Scientist: The target is a Knr4/Smi1-like domain-containing protein from Myxococcus, and the binder is a 63-residue minibinder.
Target sequence: MAKSRKSQTPAVEAFGNTWSDCAPALSGDLQSTESALGMKIPKELAKVFQVCAGGRPARNFYESRAHNIEVSVGYIFPLQKQGRRDDLATTYQRIRKHQPTFPEGLLPFAYDNGHANLLGVKVRTGEVVYWLHDDADEPLRLVASDLQAFLSGLTQSPF
Starting binder sequence: VNVANSPYAGLNEEEKADLRVVLADVEAELRRASASPLRDSPKGRRHRAVLERGKKLLEAVLQ

Here is the predicted structure of the unmutated complex.
């Protein structure tokens, strides 16, 4: 099943990266997702979804010594629902239903490579943060000052 | 591992079936990380720990 979706999606060059398995947001996908979330998608994040939603970056590793953070991106949430159950709207609504302490104003945009944790944008500040679902002491960690800094900071995995 | 606090709380059977592919991908990544010359470096150990935590979570969801 996953293989047939991949066979129809050419790689996308964007944001200094190569993205595989993209399902770019279509004309109405942003609006319908905003309605389901009850919040506006920041302009910079909307550009990401329109270009490389669903996508897996070839340069997937982000590191900051200043923030003491390392994260590997798994993939960007798709917004399209066709044949998918991992779209952003469905995932967010499930998280909010089951996680009443999920941070207000946090808009998740990607899974990490382990698929247990999320990258998100704090919509008030534009900061990129890492949400660790099972870390009671420090569940939300600063990653980058903004989405452009995060995307431009992605490097080839050292592993 | 706490499924109720994870992004996967409350999945139906079709959604769980989709996760078997994700689990296989995580397992493949973990095998590659474990075969890497860097597997025992500090970064390698942290990388493998993230993948192992994900594997454990997905297994618990799929039980």
Every binding effect we discuss comes from a structure prediction model, not from a laboratory test. What happens to binding if we go with E14->D?

Colleague: Nothing really; it's predicted to stay roughly unchanged. E14 sits early in helix 1 and only grazes the target's R85. D14 rests against R85 more fully and adds a hydrogen bond to it from its own backbone. The negative charge facing that arginine is the same before and after, which probably explains the small effect. The starting design remains the parent.

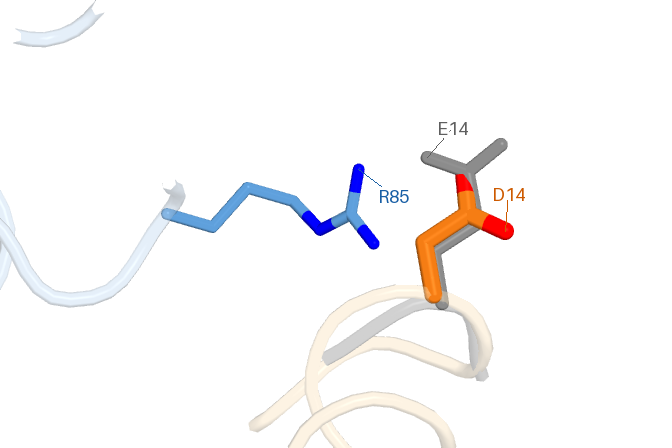
Close-up of E14->D beside the target's R85, with the old side chain in gray, the new one in orange and the target residue in blue. Throughout, dashed lines are the polar contacts of just the one model drawn; the text counts only contacts that most of the models share.

Scientist: Next is a triple candidate: D25->Y and E29->K in helix 1, with R46->H in helix 2. Does it make the binder stick better?

Colleague: No, binding is predicted to get much worse. In the parent, D25 lies near the target's R56, E29 lies near its N113, and R46 forms a salt bridge with its E70. With all three mutations the model no longer settles on a reliable placement, so the new contacts can't be read. Disturbing the charge pairing at R46 may contribute, but the mutations can't be separated here. The parent stays.

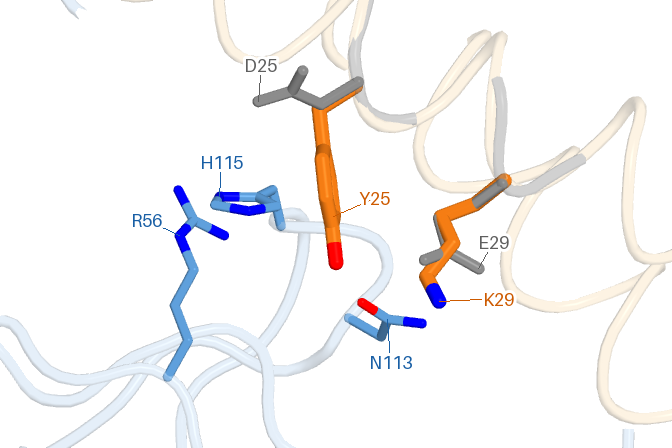
Close-up of D25->Y and E29->K, laid onto the earlier design's pose, near the target's R56, N113 and H115.

Scientist: What would you expect if S6->T were applied to the binder and then tested against the target?

Colleague: Expect much weaker binding, according to the model. S6 is in the N-terminal loop, against the target's H133. T6 keeps that contact and even gains a backbone hydrogen bond to the target's Q99, while the neighboring P7 loses its contact with the target's A116. Threonine is slightly bulkier, so a small shift of the loop is possible, but these contacts don't account for so large a drop. The parent is unchanged.

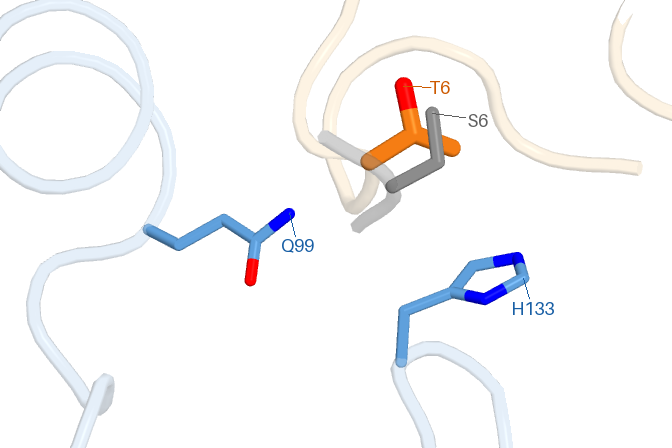
Close-up of S6->T near the target's Q99 and H133.

Scientist: Does R46->Q, on its own this time, make the binder stickier to the target?

Colleague: No, it's predicted to be less sticky. R46, in helix 2, has a salt bridge with the target's E70, and Q46 merely comes near that residue. Glutamine carries no charge, so losing the pairing is the likely reason. Binder K43 does pick up a salt bridge to E70, and L38 gains contact with the target's F159, but neither seems to make up for it. We keep the parent.

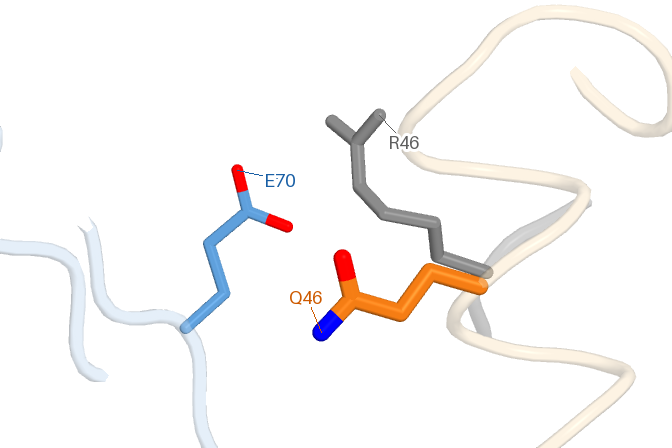
Close-up of R46->Q beside the target's E70.

Scientist: Now N5->D and L11->F in the N-terminal loop, plus V22->F in helix 1. If these were the only differences from the parent, would binding remain the same?

Colleague: No, the prediction is that it would decrease. F22 reaches more of the target than V22 does, adding Y75 and Y111 to H115, and F11 still covers R94 as L11 does. But D5 loses N5's backbone hydrogen bond to Q99, and P7 gives up its backbone hydrogen bond to R94 and its contacts with Y111 and A116. The loosened loop plausibly outweighs the extra aromatic contact, though no single mutation can be blamed. The parent carries on.

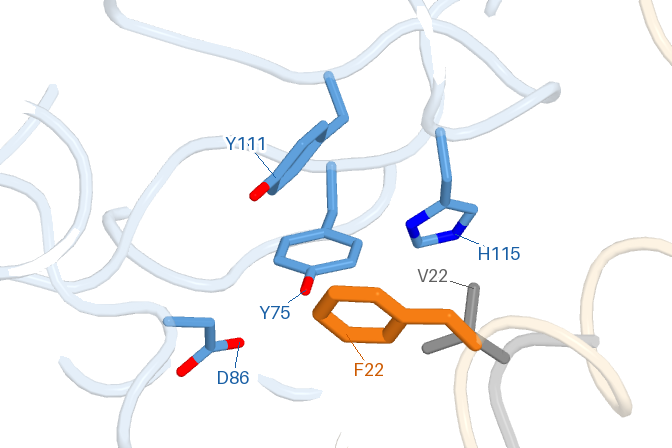
Close-up of V22->F near the target's Y75, D86, Y111 and H115.

Scientist: What happens to binding if we go with G10->T, S36->T and L57->V together?

Colleague: It gets much weaker in the model. G10 and S36 are loop residues with only marginal contacts in the parent, to the target's R94 and H98 and to its F159, and both threonines lose them. In helix 2, V57 still touches A116, as L57 does. The larger change is around the binder's P7, which loses the target's Y111 and L118, while Y8 also loses Y111. Less nonpolar contact there is a reasonable explanation, but not one that singles out a mutation. The parent stays as it is.

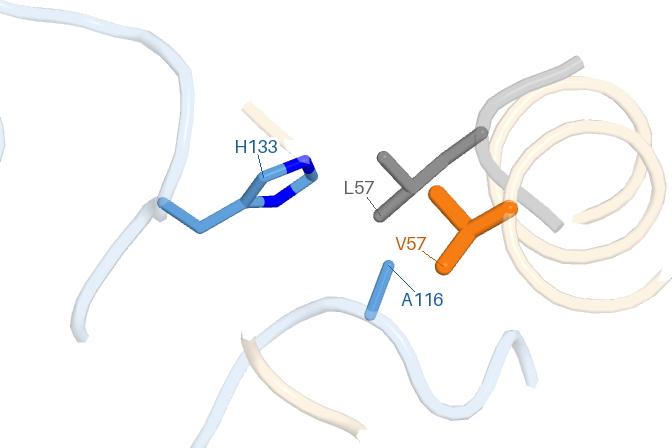
Close-up of L57->V near the target's A116 and H133.

Scientist: The next candidate on my panel has R31->A in helix 1 with V50->Q and G54->A in helix 2. Does it bind better?

Colleague: No, it's predicted to bind far worse, despite some attractive new contacts. Q50 forms hydrogen bonds with the target's D112 and Y130, where V50 makes only loose contact, and A54 now sits against G114. Residue 31 has no steady contact either way. Meanwhile, L51 loses the target's N113 and R53 loses its salt bridge with D134. Those losses probably matter more than the new polar contacts. The parent is kept.

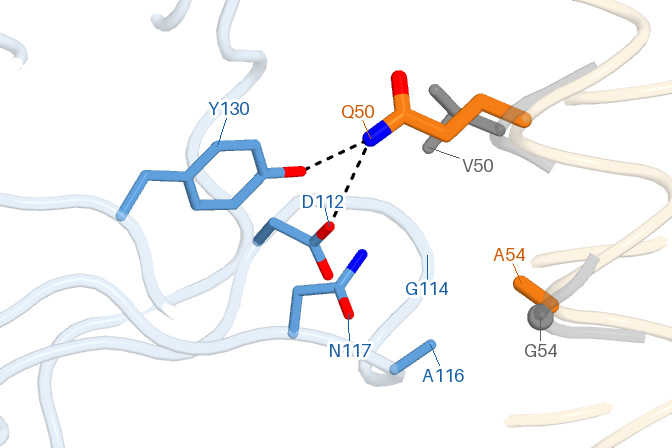
Close-up of V50->Q and G54->A near the target's D112, G114, A116, N117 and Y130.

Scientist: What would you expect from L58->H, near the end of helix 2?

Colleague: Expect stronger binding, by the model's estimate. L58 has no steady contact with the target. H58 lies against the target's H115, and its side chain hydrogen-bonds to H115's backbone. Two backbone hydrogen bonds also appear at the binder's N-terminus, from V1 to the target's D134 and from N2 to its H133. A polar ring that can both stack and hydrogen-bond likely suits this spot better than leucine. This design becomes the parent.

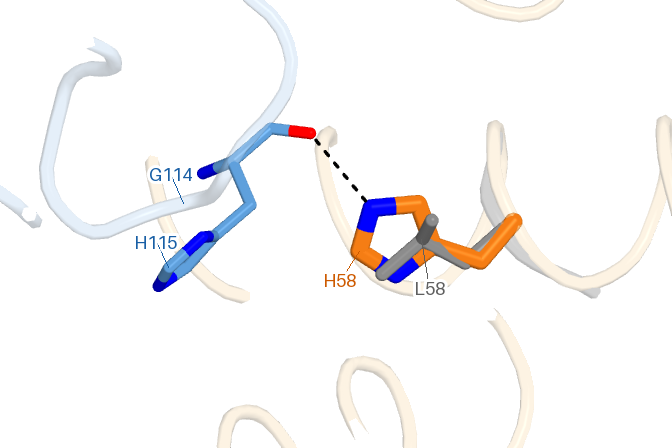
Close-up of L58->H near the target's G114 and H115.

Scientist: Working from that parent, does combining D18->E and E29->Q in helix 1 with L57->F in helix 2 make it stickier?

Colleague: No, much less sticky, the model predicts. D18 has a salt bridge with the target's R85. E18 still engages R85, but it also comes close to the target's D86, and that like charge is a plausible cost. Q29 keeps a hydrogen bond to N113, while F57 holds H133 but loses A116. The backbone hydrogen bonds from V1, N2 and S6 vanish too. The blame is shared, and the L58->H design remains the parent.

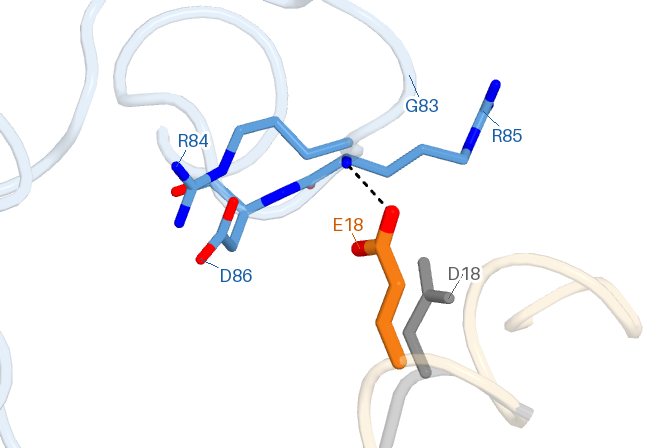
Close-up of D18->E near the target's G83, R84, R85 and D86.

Scientist: If E29->R, L38->I and L51->I were the only differences from the parent, would binding remain the same?

Colleague: No, it's predicted to decrease. R29 makes more contact with the target's N113 than E29 does, but it sits near R56, where two positive charges probably repel. I38, in the loop between the helices, gains contact with the target's P158. I51, in helix 2, keeps only a loose hold on N113, which L51 covers well. V1 also loses its backbone hydrogen bond to D134. The trio can't be untangled, and the parent holds.

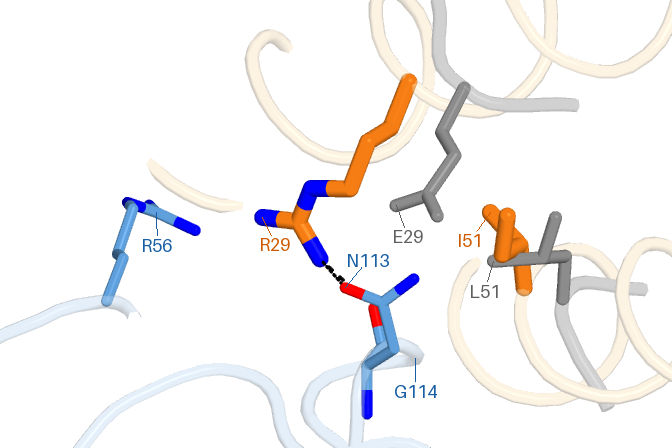
Close-up of E29->R and L51->I near the target's R56, N113 and G114.

Scientist: What happens to binding with R32->K, in helix 1?

Colleague: Nothing much; it's predicted to stay about the same. Neither R32 nor K32 has a steady contact with the target, and both are positively charged. A like-for-like swap away from the interface gives the model little to respond to. The parent doesn't change.

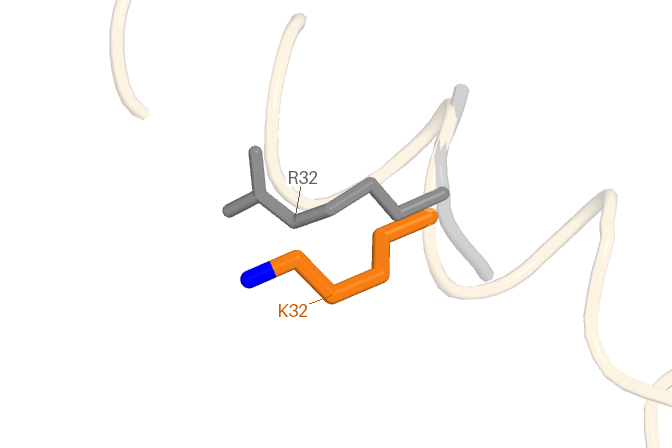
Close-up of R32->K, with no target residue close enough to be drawn.

Scientist: And a helix 2 candidate, K43->F with R46->Q and R53->E: does it improve binding?

Colleague: No, it makes predicted binding worse. In the parent, K43, R46 and R53 form salt bridges with the target's E63, E70 and D134, and all three are lost. F43 does add P158 to the contacts with F61 and F159, and E53 finds a hydrogen bond to N117. Losing three charge pairs at once is the likely cost. R46->Q also weakens predicted binding alone, but the shares of the other two are unknown. The parent stays.

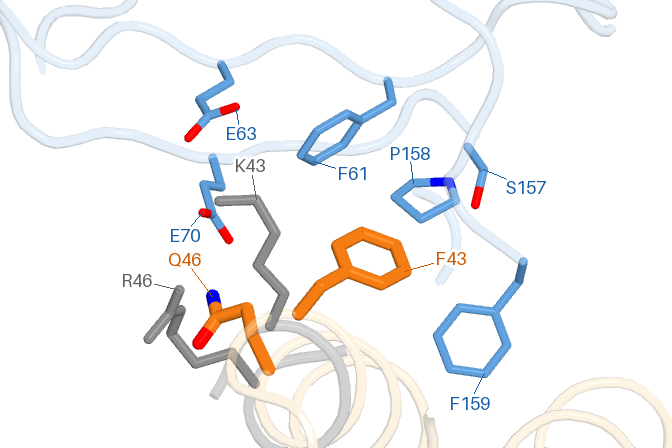
Close-up of K43->F and R46->Q near the target's F61, E63, E70, S157, P158 and F159.

Scientist: What would you expect if V50->E were made in helix 2?

Colleague: Expect much weaker binding in the model. V50 loosely touches the target's D112, N113 and G114. E50 puts a negative charge close to D112, which is also negative, so repulsion is a likely factor. The backbone hydrogen bonds from V1 and N2 disappear, as does L51's contact with N113. The uncharged Q50 also sat in a losing candidate, though with company, so charge may not be the whole story. We stay with the parent.

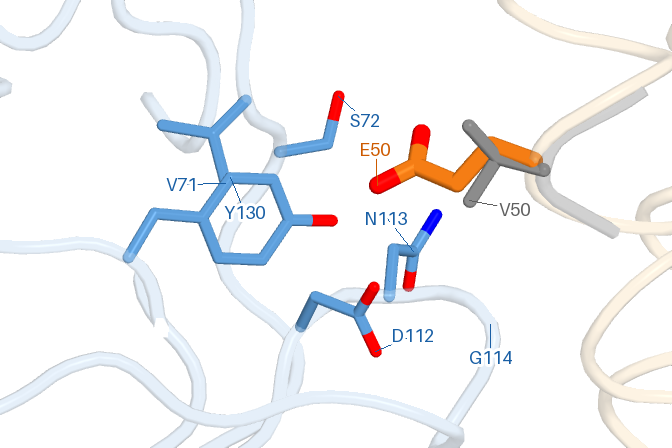
Close-up of V50->E near the target's V71, S72, D112, N113, G114 and Y130.

Scientist: Does the trio V1->N, E14->D and K43->Y make this binder stickier?

Colleague: No, less sticky, on the model's reading. Y43 keeps contact with the target's F61 and gains P158, but it loses F159 and K43's salt bridge with E63. At the N-terminus, N1 loses V1's backbone hydrogen bond to D134, and N2 loses its own to H133. D14 makes the same contacts with R85 as in the first candidate. An uncharged ring can't replace lysine's pairing with E63, which may be part of the loss. The parent remains.

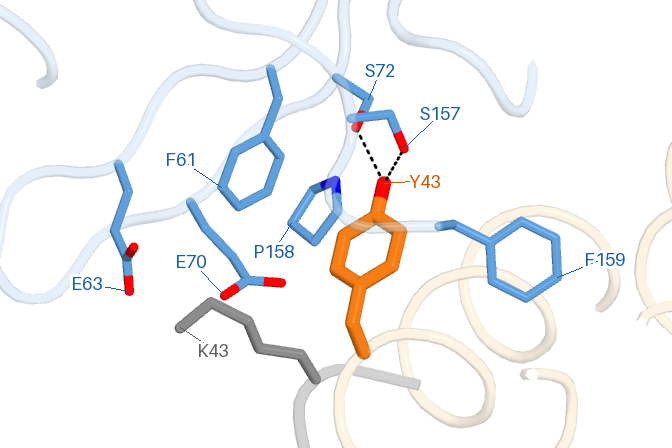
Close-up of K43->Y near the target's F61, E63, E70, S72, S157, P158 and F159.

Scientist: If N5->Y, E15->D and G44->A were the only differences from the parent, would binding hold steady?

Colleague: No, the model has it dropping sharply. Y5 keeps the backbone hydrogen bond to the target's Q99, and A44 in helix 2 grazes F159 much as G44 does. In helix 1, though, D15 trades E15's salt bridge with R94 for one with R85, and D18 loses its own pairing with R85. The V1 and N2 backbone hydrogen bonds go as well. Aspartate's shorter side chain may be why R94 is lost, but the overall drop belongs to the group. The parent is retained.

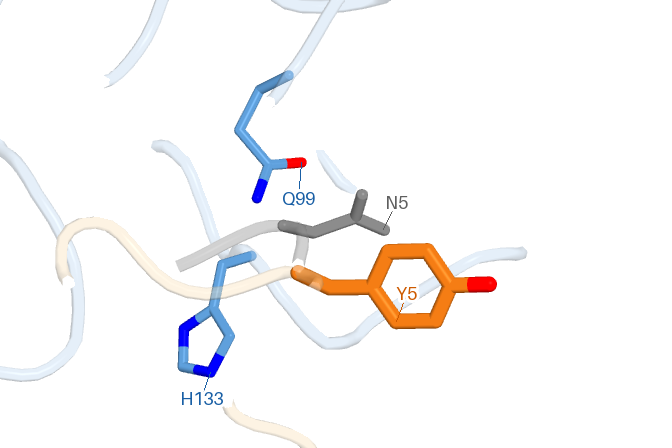
Close-up of N5->Y near the target's Q99 and H133.

Scientist: What happens to binding if we go with A17->E in helix 1?

Colleague: Not much; predicted binding is roughly unchanged. Neither A17 nor E17 has a steady contact with the target, so the added charge has no partner there, good or bad. The one difference is a new contact between binder K43 and the target's P158. The parent stands.

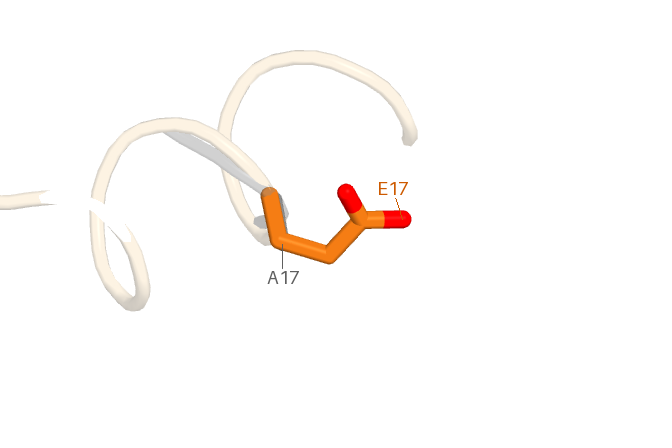
Close-up of A17->E, with no target residue close enough to be drawn.

Scientist: Another from the panel: S36->H in the loop between the helices, with H47->Y and E52->Q in helix 2. Does it stick better?

Colleague: Yes, binding is predicted to improve. S36 has no steady contact, whereas H36 lies against the target's F159. Y47 keeps H47's contact with F159 and adds a hydrogen bond to S157. Residue 52 touches nothing steadily before or after. Extra aromatic contact around F159 is the likely benefit, though the candidate doesn't show how much each mutation gives. All three are carried into the new parent.

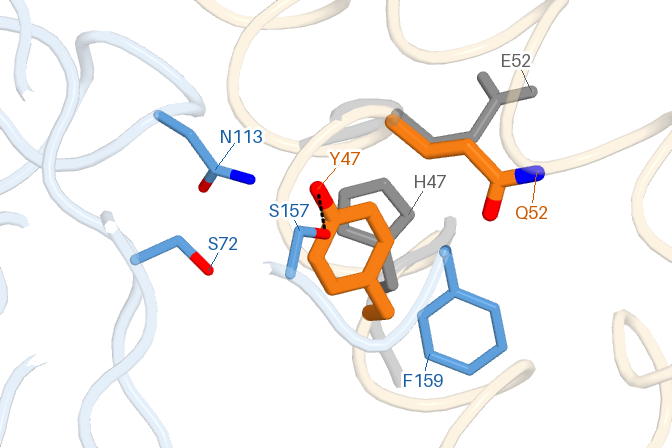
Close-up of H47->Y and E52->Q near the target's S72, N113, S157 and F159.

Scientist: On that parent, what would you expect from N2->S in the N-terminal loop?

Colleague: Expect roughly unchanged binding, by prediction. N2 holds the target's H133 through a backbone hydrogen bond, and S2 does the same. Since the link doesn't depend on the side chain, a small polar swap plausibly costs little. L57 loses its contact with H133, without a visible penalty. The parent is not replaced.

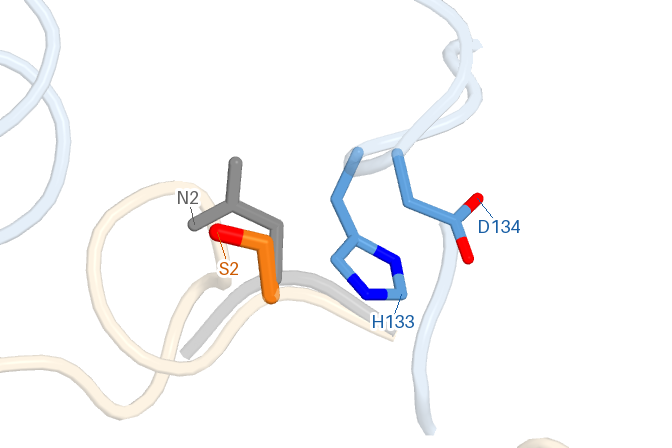
Close-up of N2->S near the target's H133 and D134.

Scientist: Does L51->S, in helix 2, make the binder stickier?

Colleague: No, it's predicted to be less sticky. L51 lies against the target's N113, and S51 swaps that contact for a hydrogen bond. Y47 gains contacts with S72 and N113, but P7 loses the target's W131. Serine is small and polar, so the lost leucine bulk is the probable reason. The parent stays in place.

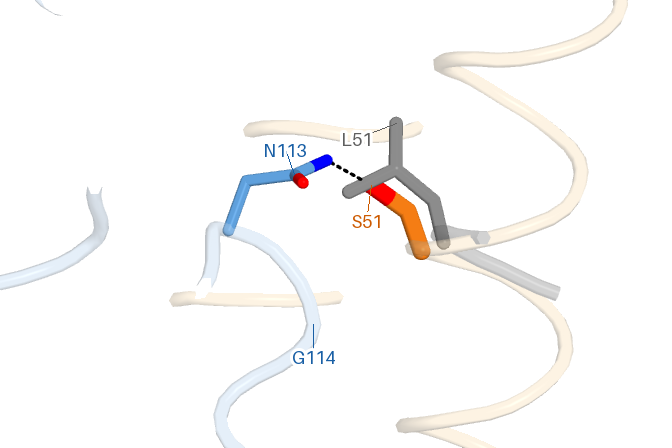
Close-up of L51->S near the target's N113 and G114.

Scientist: So which design comes out best overall?

Colleague: The current parent, which is the starting design plus S36->H, H47->Y, E52->Q and L58->H. Its predicted binding is far stronger than the start's.
Best binder sequence: VNVANSPYAGLNEEEKADLRVVLADVEAELRRASAHPLRDSPKGRRYRAVLQRGKKLHEAVLQ

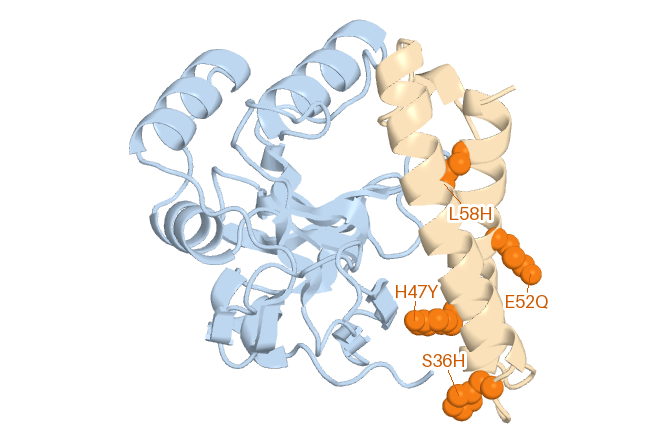
The whole final complex, with the target in pale blue, the binder in pale orange and the side chains that differ from the start as orange spheres.

Scientist: What does this target want from a binder, then?

Colleague: The predictions favor four things.

First, an N-terminal loop that lies close. V1, N2 and N5 hold the target's D134, H133 and Q99 through their backbones, and P7 fills a largely nonpolar patch of I95, Y111, L118 and W131. N2->S is tolerated; S6->T is not, for reasons the contacts leave unclear.

Second, acids on helix 1 facing the target's R85 and R94. E14->D is neutral alone. Changing the length of E15 or D18 appears only in losing groups, so caution there is sensible but unproven.

Third, bases on helix 2 facing the target's acids. R46 opposite E70 has the clearest support, because R46->Q loses alone. K43 opposite E63 and R53 opposite D134 fit the same pattern, but were only replaced in groups.

Fourth, well-matched side chains along the rest of helix 2 and the loop before it. L51 should stay bulky and nonpolar against N113, and H58 suits H115. Aromatic residues at 36 and 47 seem to suit F159, with the credit shared.

As for what to avoid, an acid at position 50, near the target's D112, looks costly. A positive charge at 29, near the target's R56, is suspect, though only tested in company. Positions 17 and 32 make no steady contact, and the single swaps tried there change little.